# Designing a minibinder against a *Tieghemiomyces parasiticus* protein

The surface this binder covers is made of two helical stretches of the target, the loops beside them and a little of a strand. It mixes hydrocarbon and aromatic side chains with polar and charged ones. The target is a ribosomal protein/NADH dehydrogenase domain-containing protein from *Tieghemiomyces parasiticus*, and the sequence may represent just one domain. The binder is a 77-residue miniprotein with four helices.

Target sequence: MSLPLRVQKVVKNLITGPGAVALPKRVAEIAVQFPKKGGNITAKQFAETIVPRLQFSNPQVHFSVGRLGTGWDEGINVVFDDATQANIPVGDGNLEEVYKNFTEAVAEGPAPST

Starting binder sequence: DSEAYRILRESFSEKEARPLGRKVDLYLEKGRREVRRIVRQIVRWELRPLGDEDPIREVTNSLMKLIDKVAARVRAN

Modelled complex:
Amino acid sequence: MSLPLRVQKVVKNLITGPGAVALPKRVAEIAVQFPKKGGNITAKQFAETIVPRLQFSNPQVHFSVGRLGTGWDEGINVVFDDATQANIPVGDGNLEEVYKNFTEAVAEGPAPST
Amino acid sequence: DSEAYRILRESFSEKEARPLGRKVDLYLEKGRREVRRIVRQIVRWELRPLGDEDPIREVTNSLMKLIDKVAARVRAN
């Protein structure tokens, strides 16, 4: 029995495009934080388009999206299973650039300690 | 082929169903309550422009029925 067409469309959107990838197993959490108003909207765009695809493909990863004031830095925050963190700043970058930087950061892990 | 893949082929092409089957298998490793929370969160983002909880609930329930169906088939084997 086929799923309803709306359900099929939702699923098809989740398996295509940026973010429809498996993350390294060491990734435990991703927190996207954007400003209350003004500034670059790219973090919000990341949360609206990339995060659903990442979350669908990676149910083992905890995702949160919020505005500044919760103890996270602005941008995309990645927490690894050893509790180290990376912050991908949004800066003046567009969504494509931020996604590329995110992909590189999760592949390489946190900055070298020494 | 996995049970998830076979069920998914009722609604999706081979190219779509194969990666979806692997994703559904990841969800089977989690408790049902946690799976529903995750699925609902994803659906809320995908349907955010509609601004209505009814479509979100309907799509979430349909996806949960799919996952439940796969889980039942896996247990039967």
């Amino acid at each position: 029995m086929s799923l309803p067409l709306r359900v099929q469309k939702v699923v098809k959107n989740l398996i295509t495009g940026p973010g429809a990838v498996a993350l390294p197993k060491r990734v435990a959490e991703i927190a996207v934080q954007f400003p209350k108003k003004g500034g670059n909207i790219t973090a919000k765009q990341f949360a609206e388009t990339i995060v659903p695809r990442l979350q669908f493909s990676n149910p083992q990863v905890h995702f949160s999206v919020g505005r500044l004031g919760t103890g996270w830095d602005e941008g995309i925050n990645v927490v690894f299973d050893d509790a180290t963190q990376a912050n991908i700043p949004v800066g003046d970058g567009n969504l494509e650039e931020v996604y590329k930087n995110f992909t590189e950061a999760v592949a390489e892990g946190p900055a070298p300690s020494t | 082929d996995s049970e998830a893949y076979r069920i998914l082929r009722e609604s999706f092409s081979e190219k779509e169903a194969r990666p979806l089957g692997r994703k559904v298998d990841l969800y089977l490793e989690k408790g049902r309550r946690e799976v529903r929370r995750i699925v609902r969160q994803i659906v809320r983002w995908e349907l955010r422009p509609l601004g209505d909880e009814d479509p979100i609930r309907e799509v979430t329930n349909s996806l949960m029925k799919l996952i439940d169906k796969v889980a039942a088939r896996v247990r039967a084997n």

All structures and binding effects here are computed predictions, not experimental findings. Each trial makes one or more substitutions in the working design, meaning the best binder so far, and is judged against it. Substitutions always refer to binder residues.

## Trial 1: Pro55→Leu

Pro55→Leu, in helix 4, is predicted to be very harmful. The original proline only grazes target Arg6, yet the leucine variant cannot be placed reliably on the target. So faint a contact does not explain the loss, and the proline stays.

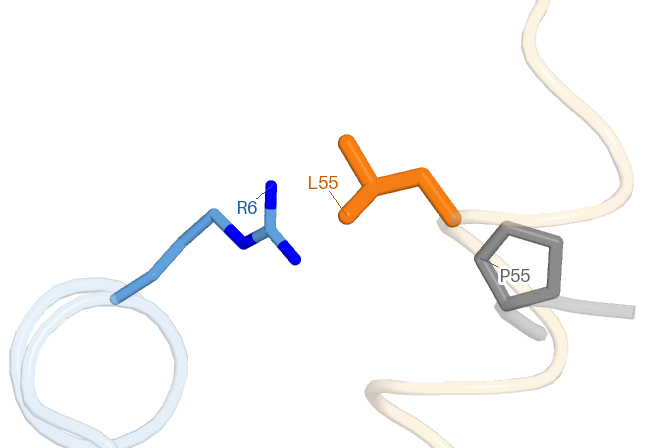
Pro55→Leu beside target Arg6, with the old side chain gray, the new one orange and the target's residues blue. These views use one predicted model apiece and draw its polar contacts as dashes; the discussion ignores those that don't recur across predictions.

## Trial 2: Glu10→Tyr + Ser11→Asn + Phe12→Leu

The combination Glu10→Tyr + Ser11→Asn + Phe12→Leu is predicted to be harmful. At the end of helix 1, the binder's Glu10 backbone originally hydrogen-bonds to target Ser2, and its Ser11 to the backbone of target Leu3. Binder Phe12, in the following loop, rests against target Leu3, Gln8, Val11 and Lys12.

Of the replacements, only the asparagine holds a steady contact, with target Met1. Losing both hydrogen bonds along with the packing may loosen this edge, but no single substitution can be blamed. None is kept.

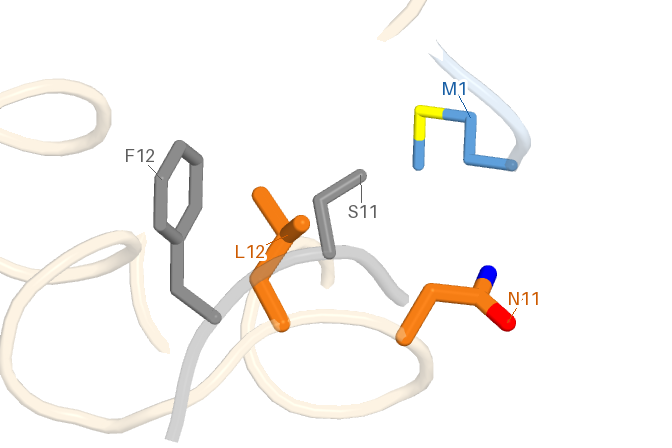
Ser11→Asn and Phe12→Leu near target Met1, with the old binder overlaid on the new pose.

## Trial 3: Glu16→Tyr

Glu16→Tyr is predicted to be severely harmful. The glutamate, in helix 2, lies against target Lys12 and Ile15, and with tyrosine there the complex has no dependable arrangement. A flexible acid may suit the nearby positive lysine better than a bulky neutral ring does. Glutamate is retained.

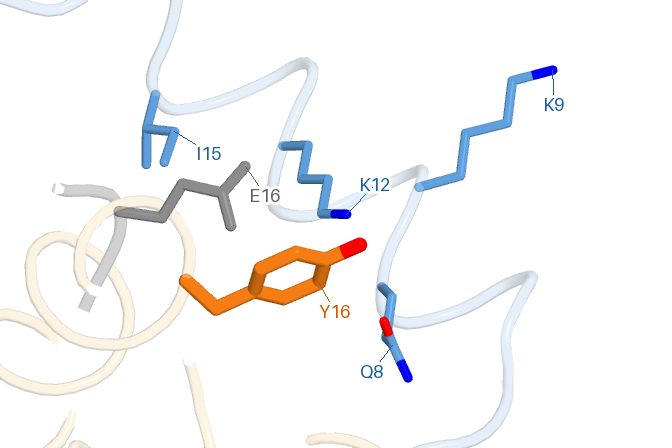
Glu16→Tyr overlaid on the earlier design's pose, near target Gln8, Lys9, Lys12 and Ile15.

## Trial 4: Glu10→Phe + Ile38→Arg + Leu66→Trp

Together, Glu10→Phe + Ile38→Arg + Leu66→Trp are predicted to be very harmful. The original residues, on three different helices, meet target Ser2, Gln55 and Leu3, respectively. All three replacements are larger and one introduces a positive charge, so crowding or a poorly accommodated charge is plausible. With no trustworthy model of the complex, the cause stays open and the set is dropped.

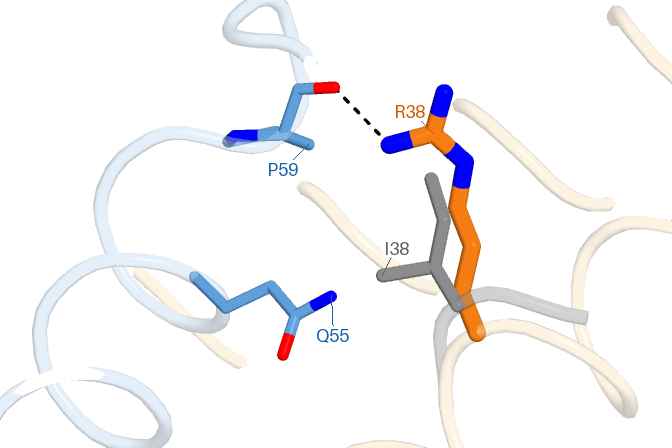
Ile38→Arg beside target Gln55 and Pro59.

## Trial 5: Leu20→Glu + Glu46→Leu

Leu20→Glu + Glu46→Leu is another pairing of changes across helices, and it is predicted to be strongly harmful. Binder Leu20, in helix 2, nestles against target Val11, Ile15 and Phe56, while binder Glu46, in helix 3, touches target Val10 and Leu14. The variant finds no convincing position and is discarded. Putting a carboxylate among nonpolar groups is usually costly, which makes position 20 the natural suspect, though it is not tested alone.

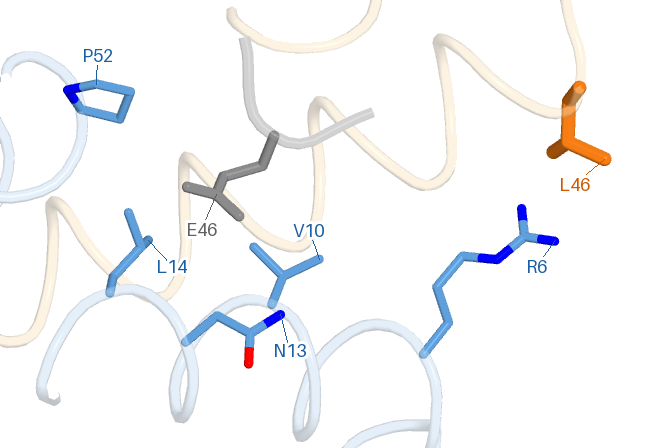
Glu46→Leu overlaid on the earlier design's pose, with target Arg6, Val10, Asn13, Leu14 and Pro52.

## Trial 6: Tyr27→His

For Tyr27→His, the predicted effect is very harmful. This helix 2 tyrosine hydrogen-bonds to the backbone of target Phe56 and leans on both that residue and target Pro59. Histidine leaves the binder's placement uncertain. Being shorter and more polar, it may be unable to reach the backbone while covering the same nonpolar surface. Tyrosine remains.

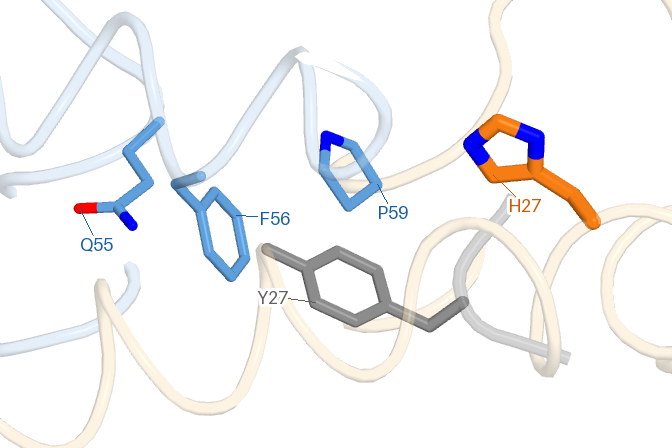
Tyr27→His overlaid on the earlier design's pose, beside target Gln55, Phe56 and Pro59.

## Trial 7: Pro55→Glu

Pro55→Glu is predicted to be harmless, though it brings no gain. Like proline, the glutamate only brushes target Arg6, and no salt bridge appears despite their opposite charges. Elsewhere, binder Ser62 and Leu63 pick up target Pro4 and Leu3, while binder Trp45 and Val59 lose target Glu48 and Arg6.

The working design is unchanged. Proline is evidently dispensable in the model, so its removal alone does not account for trial 1.

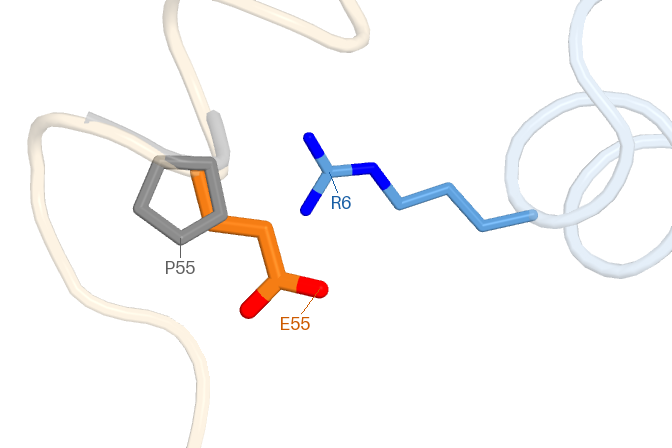
Pro55→Glu beside target Arg6.

## Trial 8: Glu10→Asp + Tyr27→His

Glu10→Asp + Tyr27→His is predicted to be highly harmful. The binder residues involved originally hydrogen-bond to target Ser2 and Phe56, and the variant has no well-defined bound position. Histidine at 27 does comparable damage alone, so all this shows about the shorter acid at 10 is that it offers no rescue. Neither is adopted.

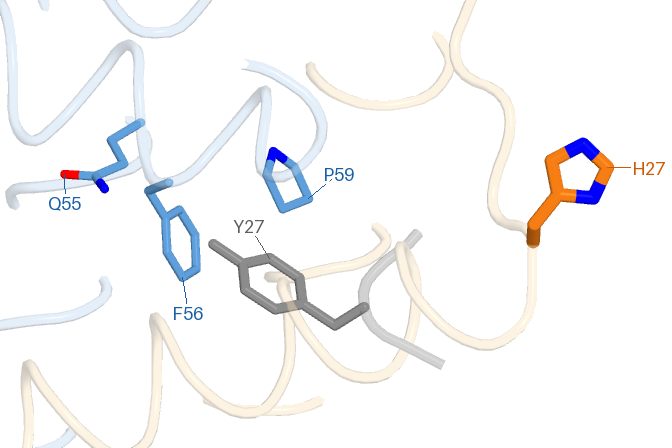
Tyr27→His overlaid on the earlier design's pose, with target Gln55, Phe56 and Pro59.

## Trial 9: Leu47→Glu + Leu63→Met

Making Leu47→Glu + Leu63→Met is predicted to be very harmful. Binder Leu47, in helix 3, has only a glancing contact with target Val10, and binder Leu63, in helix 4, sits against target Val7. No credible complex emerges, and both leucines stay. Methionine preserves nonpolar character, whereas glutamate adds a charge that might disturb the interface or the binder's own fold.

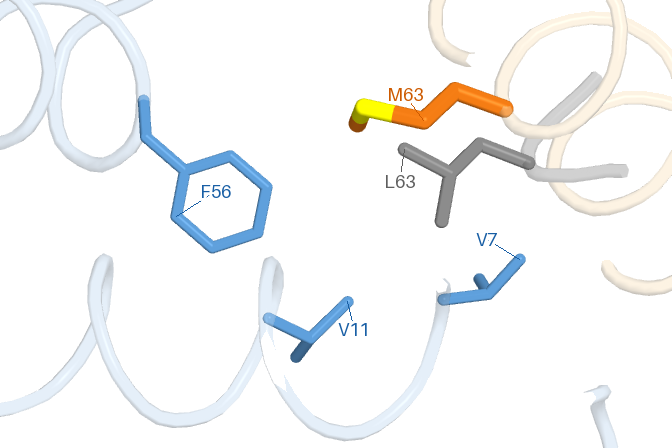
Leu63→Met overlaid on the earlier design's pose, near target Val7, Val11 and Phe56.

## Trial 10: Ile38→Asn

Ile38→Asn is predicted to be markedly harmful, and is not kept. The helix 3 isoleucine rests on target Gln55, whereas asparagine only skims target Gln55 and Pro59. Binder Leu66 also loses touch with target Leu3. These changes seem small for so large an effect. Asparagine is polar and a poor helix former, so weaker support within the binder may contribute.

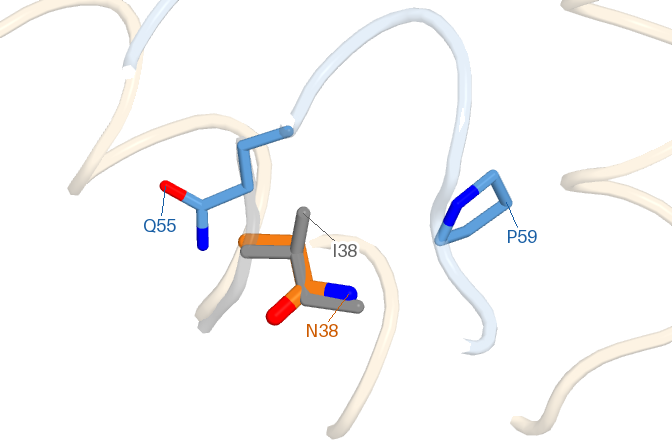
Ile38→Asn beside target Gln55 and Pro59.

## Trial 11: Glu16→Arg

The charge reversal Glu16→Arg is predicted to be very harmful. Arginine touches target Val11 in place of the glutamate's partners, target Lys12 and Ile15. Binder Leu20 also parts from target Phe56, and binder Ser62 from target Val7. Tyrosine and arginine both remove a negative charge and add bulk, so either property could be why the predictions prefer glutamate, which stays.

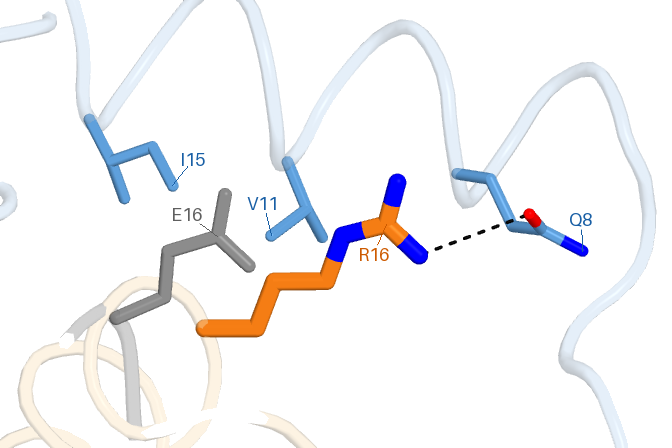
Glu16→Arg near target Gln8, Val11 and Ile15, with the old binder overlaid on the new pose.

## Trial 12: Tyr27→Phe + Leu47→Arg + Leu63→Phe

As a group, Tyr27→Phe + Leu47→Arg + Leu63→Phe are predicted to be severely harmful. The set removes the tyrosine hydroxyl from beside target Phe56, brings a charge near target Val10 and puts a rigid ring where leucine meets target Val7. Any of these could explain why the model cannot settle on a binding mode. None goes forward.

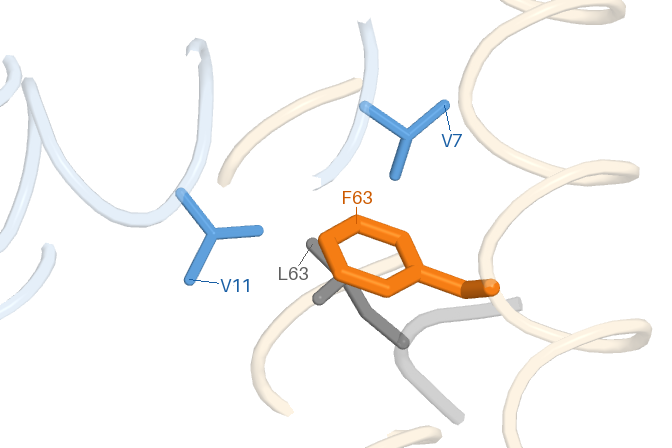
Leu63→Phe beside target Val7 and Val11.

## Trial 13: Leu63→Met

On its own, Leu63→Met is predicted to be harmless, leaving the working design as it is. The methionine contacts target Val11 instead of target Val7, apparently trading one nonpolar partner for an equivalent one. This points to Leu47→Glu, alone or in combination, as the problem in trial 9.

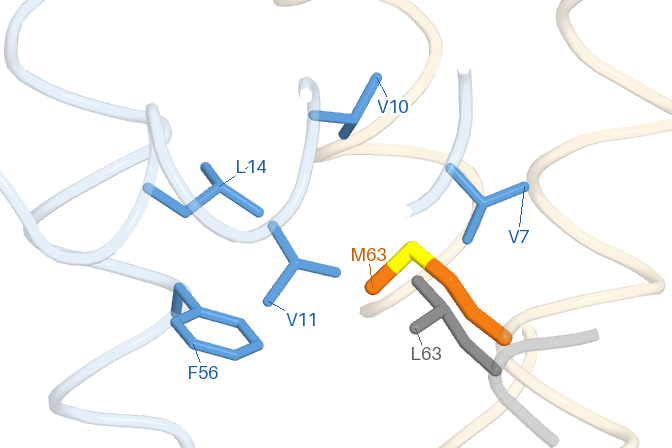
Leu63→Met among target Val7, Val10, Val11, Leu14 and Phe56.

## Trial 14: Phe12→Val + Lys23→Leu + Ser62→Ala

The combination Phe12→Val + Lys23→Leu + Ser62→Ala is predicted to be helpful, and it becomes the working design. In helix 2, the binder's lysine lies along target Phe56 and Ser57, whereas its leucine replacement covers target Phe56 and Pro59. An uncharged hydrocarbon is a plausible match for those two rings.

Valine at 12 gives up the phenylalanine's packing and merely grazes target Met1. Alanine at 62, a good helix former, lightly touches target Leu3 and Val7, where serine sat firmly against Val7. Binder Glu16 also gains target Val11. The leucine offers the simplest explanation, but the credit belongs to the set.

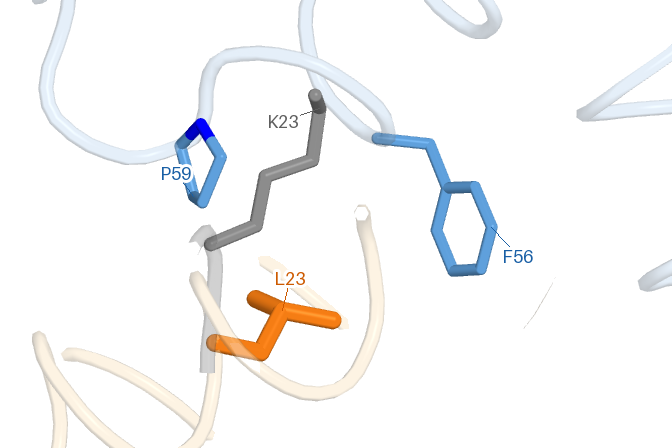
Lys23→Leu beside target Phe56 and Pro59, with the old binder overlaid on the new pose.

## Trial 15: Trp45→Arg

Trp45→Arg is predicted to be helpful and is carried forward. In the working design, this helix 3 tryptophan lies against target Glu48 and Pro52. Arginine keeps target Pro52, adds target Val51 and hydrogen-bonds to target Gln55. Meanwhile, binder Ala62 settles onto target Val7 and binder Ile38 leaves target Gln55.

The gain probably reflects arginine's two parts: a hydrocarbon stem that can lie on nonpolar surface and a tip that donates hydrogen bonds.

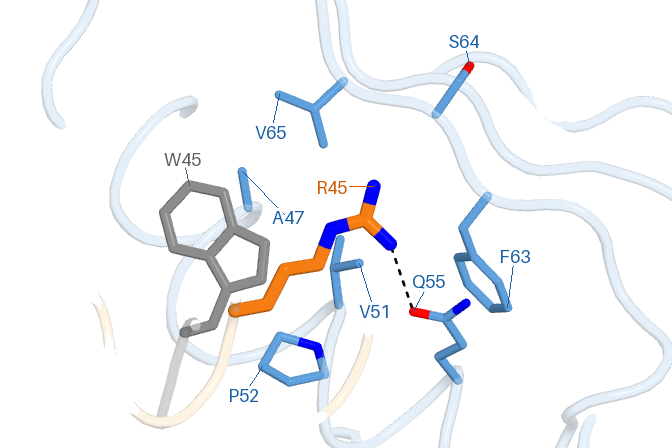
Trp45→Arg with target Val51, Pro52, Gln55 and neighbouring residues.

## Trial 16: Pro55→Leu

In the current working design, Pro55→Leu is predicted to be harmless. Proline now sits against target Arg6, leucine makes only light contact with it, and binder Val59 loses that arginine too. With nothing gained, proline stays. The contacts do not explain the contrast with trial 1, but it shows that a substitution's predicted effect can depend on the surrounding sequence.

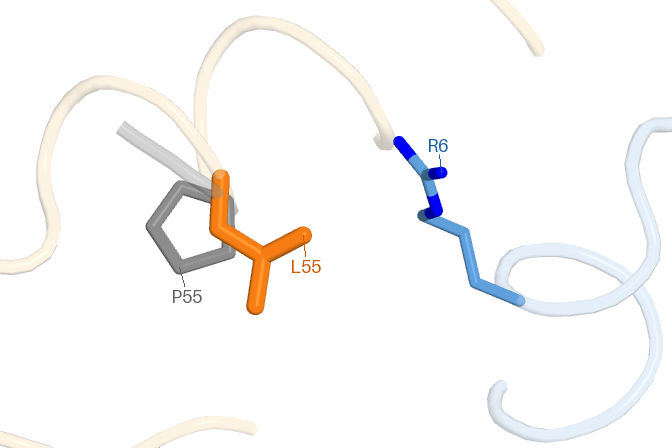
Pro55→Leu next to target Arg6.

## Trial 17: Arg45→Glu + Val59→Glu

Arg45→Glu + Val59→Glu is predicted to be very harmful. Each new glutamate forms a salt bridge, position 45 with target Arg53 and position 59 with target Arg6, but the binder shifts. Position 45 abandons target Val51, Pro52 and Gln55, and position 59, in helix 4, leaves target Val7 and Val10.

Binder Leu20, Arg22 and Leu23 also lose contacts with target Phe56, Ser57 and Pro59, respectively, while new contacts form with target Leu3 and Val11. The salt bridges apparently cannot repay the lost packing and hydrogen bonds. The pair is rejected.

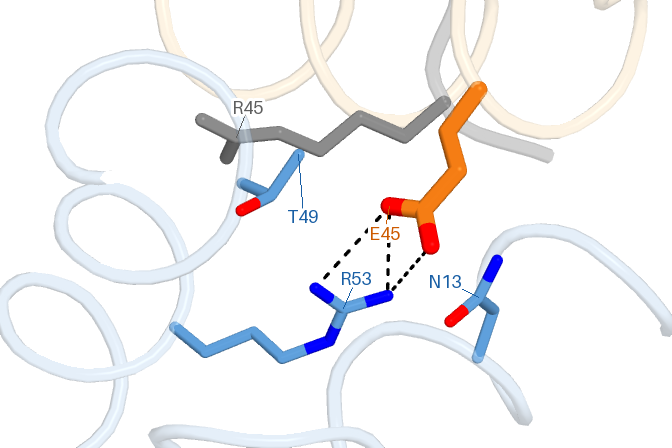
Arg45→Glu near target Asn13, Thr49 and Arg53, with the old binder overlaid on the new pose.

## Trial 18: Ser11→Asp

The predicted effect of Ser11→Asp is harmless. Serine and aspartate alike make only fleeting contact with target Met1, which suggests that this end of helix 1 is exposed enough to tolerate a charge. The working design keeps serine.

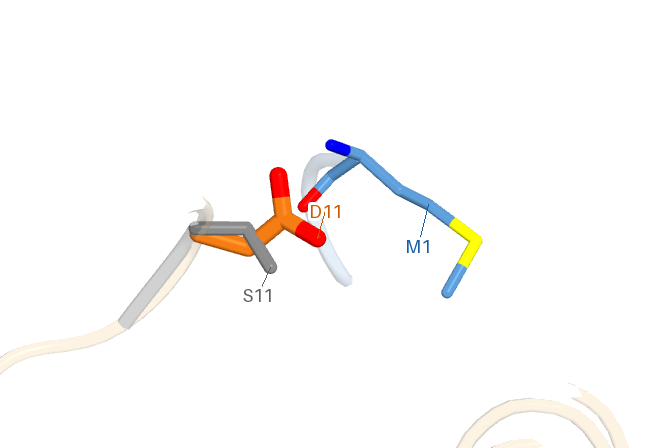
Ser11→Asp beside target Met1.

## Trial 19: Val12→Phe + Arg48→Lys

Val12→Phe + Arg48→Lys is predicted to be helpful, and both are kept. The valine has no lasting target contact, while the restored phenylalanine reaches target Met1 and Leu3. Binder Ala62 also gains target Pro4. Conversely, binder Arg48 touches target Glu48 and hydrogen-bonds to its backbone, and lysine keeps neither interaction. Better coverage of the target's nonpolar N-terminus may outweigh that loss, though the two substitutions are not separated.

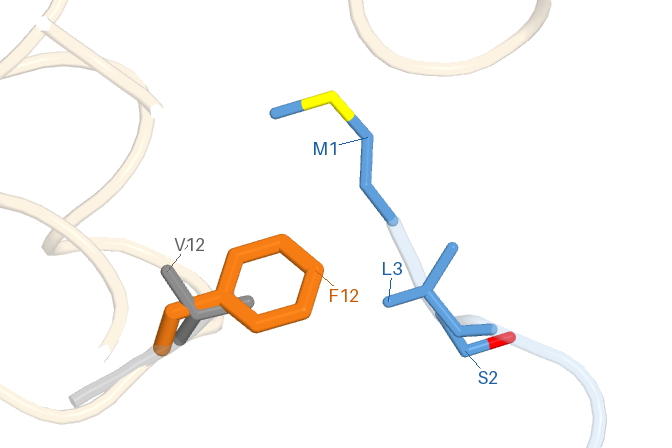
Val12→Phe beside target Met1, Ser2 and Leu3.

## The final design

The best design overall comes from trial 19. It differs from the start by Lys23→Leu + Trp45→Arg + Arg48→Lys + Ser62→Ala, with position 12 back at phenylalanine. It is predicted to be a far better binder than the starting sequence, and its interface is modelled with confidence.

Final binder sequence: DSEAYRILRESFSEKEARPLGRLVDLYLEKGRREVRRIVRQIVRRELKPLGDEDPIREVTNALMKLIDKVAARVRAN

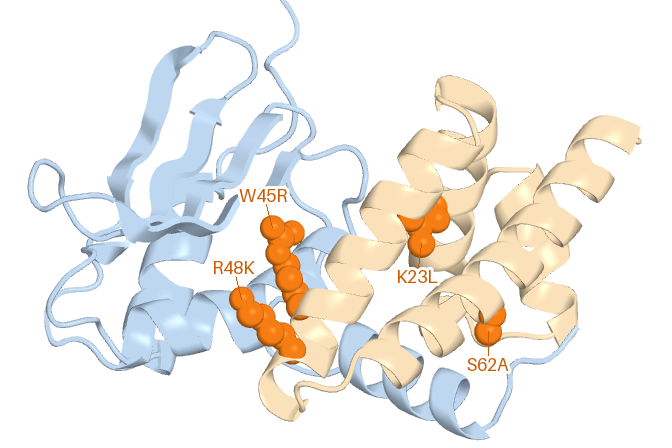
The final complex, with the target pale blue, the binder pale orange and side chains that differ from the start as orange spheres.

## What this target wants from a binder

The predictions favor nonpolar coverage of two areas. Around target Leu14, Phe56 and Pro59, that comes from binder Pro19, Leu20, Leu23, Leu26 and Ile42. Along target Met1, Leu3, Pro4, Val7 and Val10, it comes from binder Phe12, Val59, Ala62, Leu63, Leu66 and Val70, with methionine also tolerated at 63.

Polar contacts border this packing. The best-supported choice is arginine at binder position 45, which lies over target Val51 and Pro52 and joins binder Gln41 in hydrogen-bonding to target Gln55. Binder Ser11 and Arg22 bond to the backbone of target Met1 and Ser57, and binder Glu58 pairs with target Arg6, although none of these three is shown to be essential.

The predictions also favor keeping binder Glu16, Tyr27 and Ile38. They are not among the final design's steady contacts, but every single substitution tried at those positions in the starting design is predicted to be very harmful. Evidence from combined substitutions, which is less direct, argues against charges at binder positions 20, 47 and 59. Above all, the predictions favor keeping the nonpolar packing and the hydrogen bonds to target Gln55 over trading them for new salt bridges.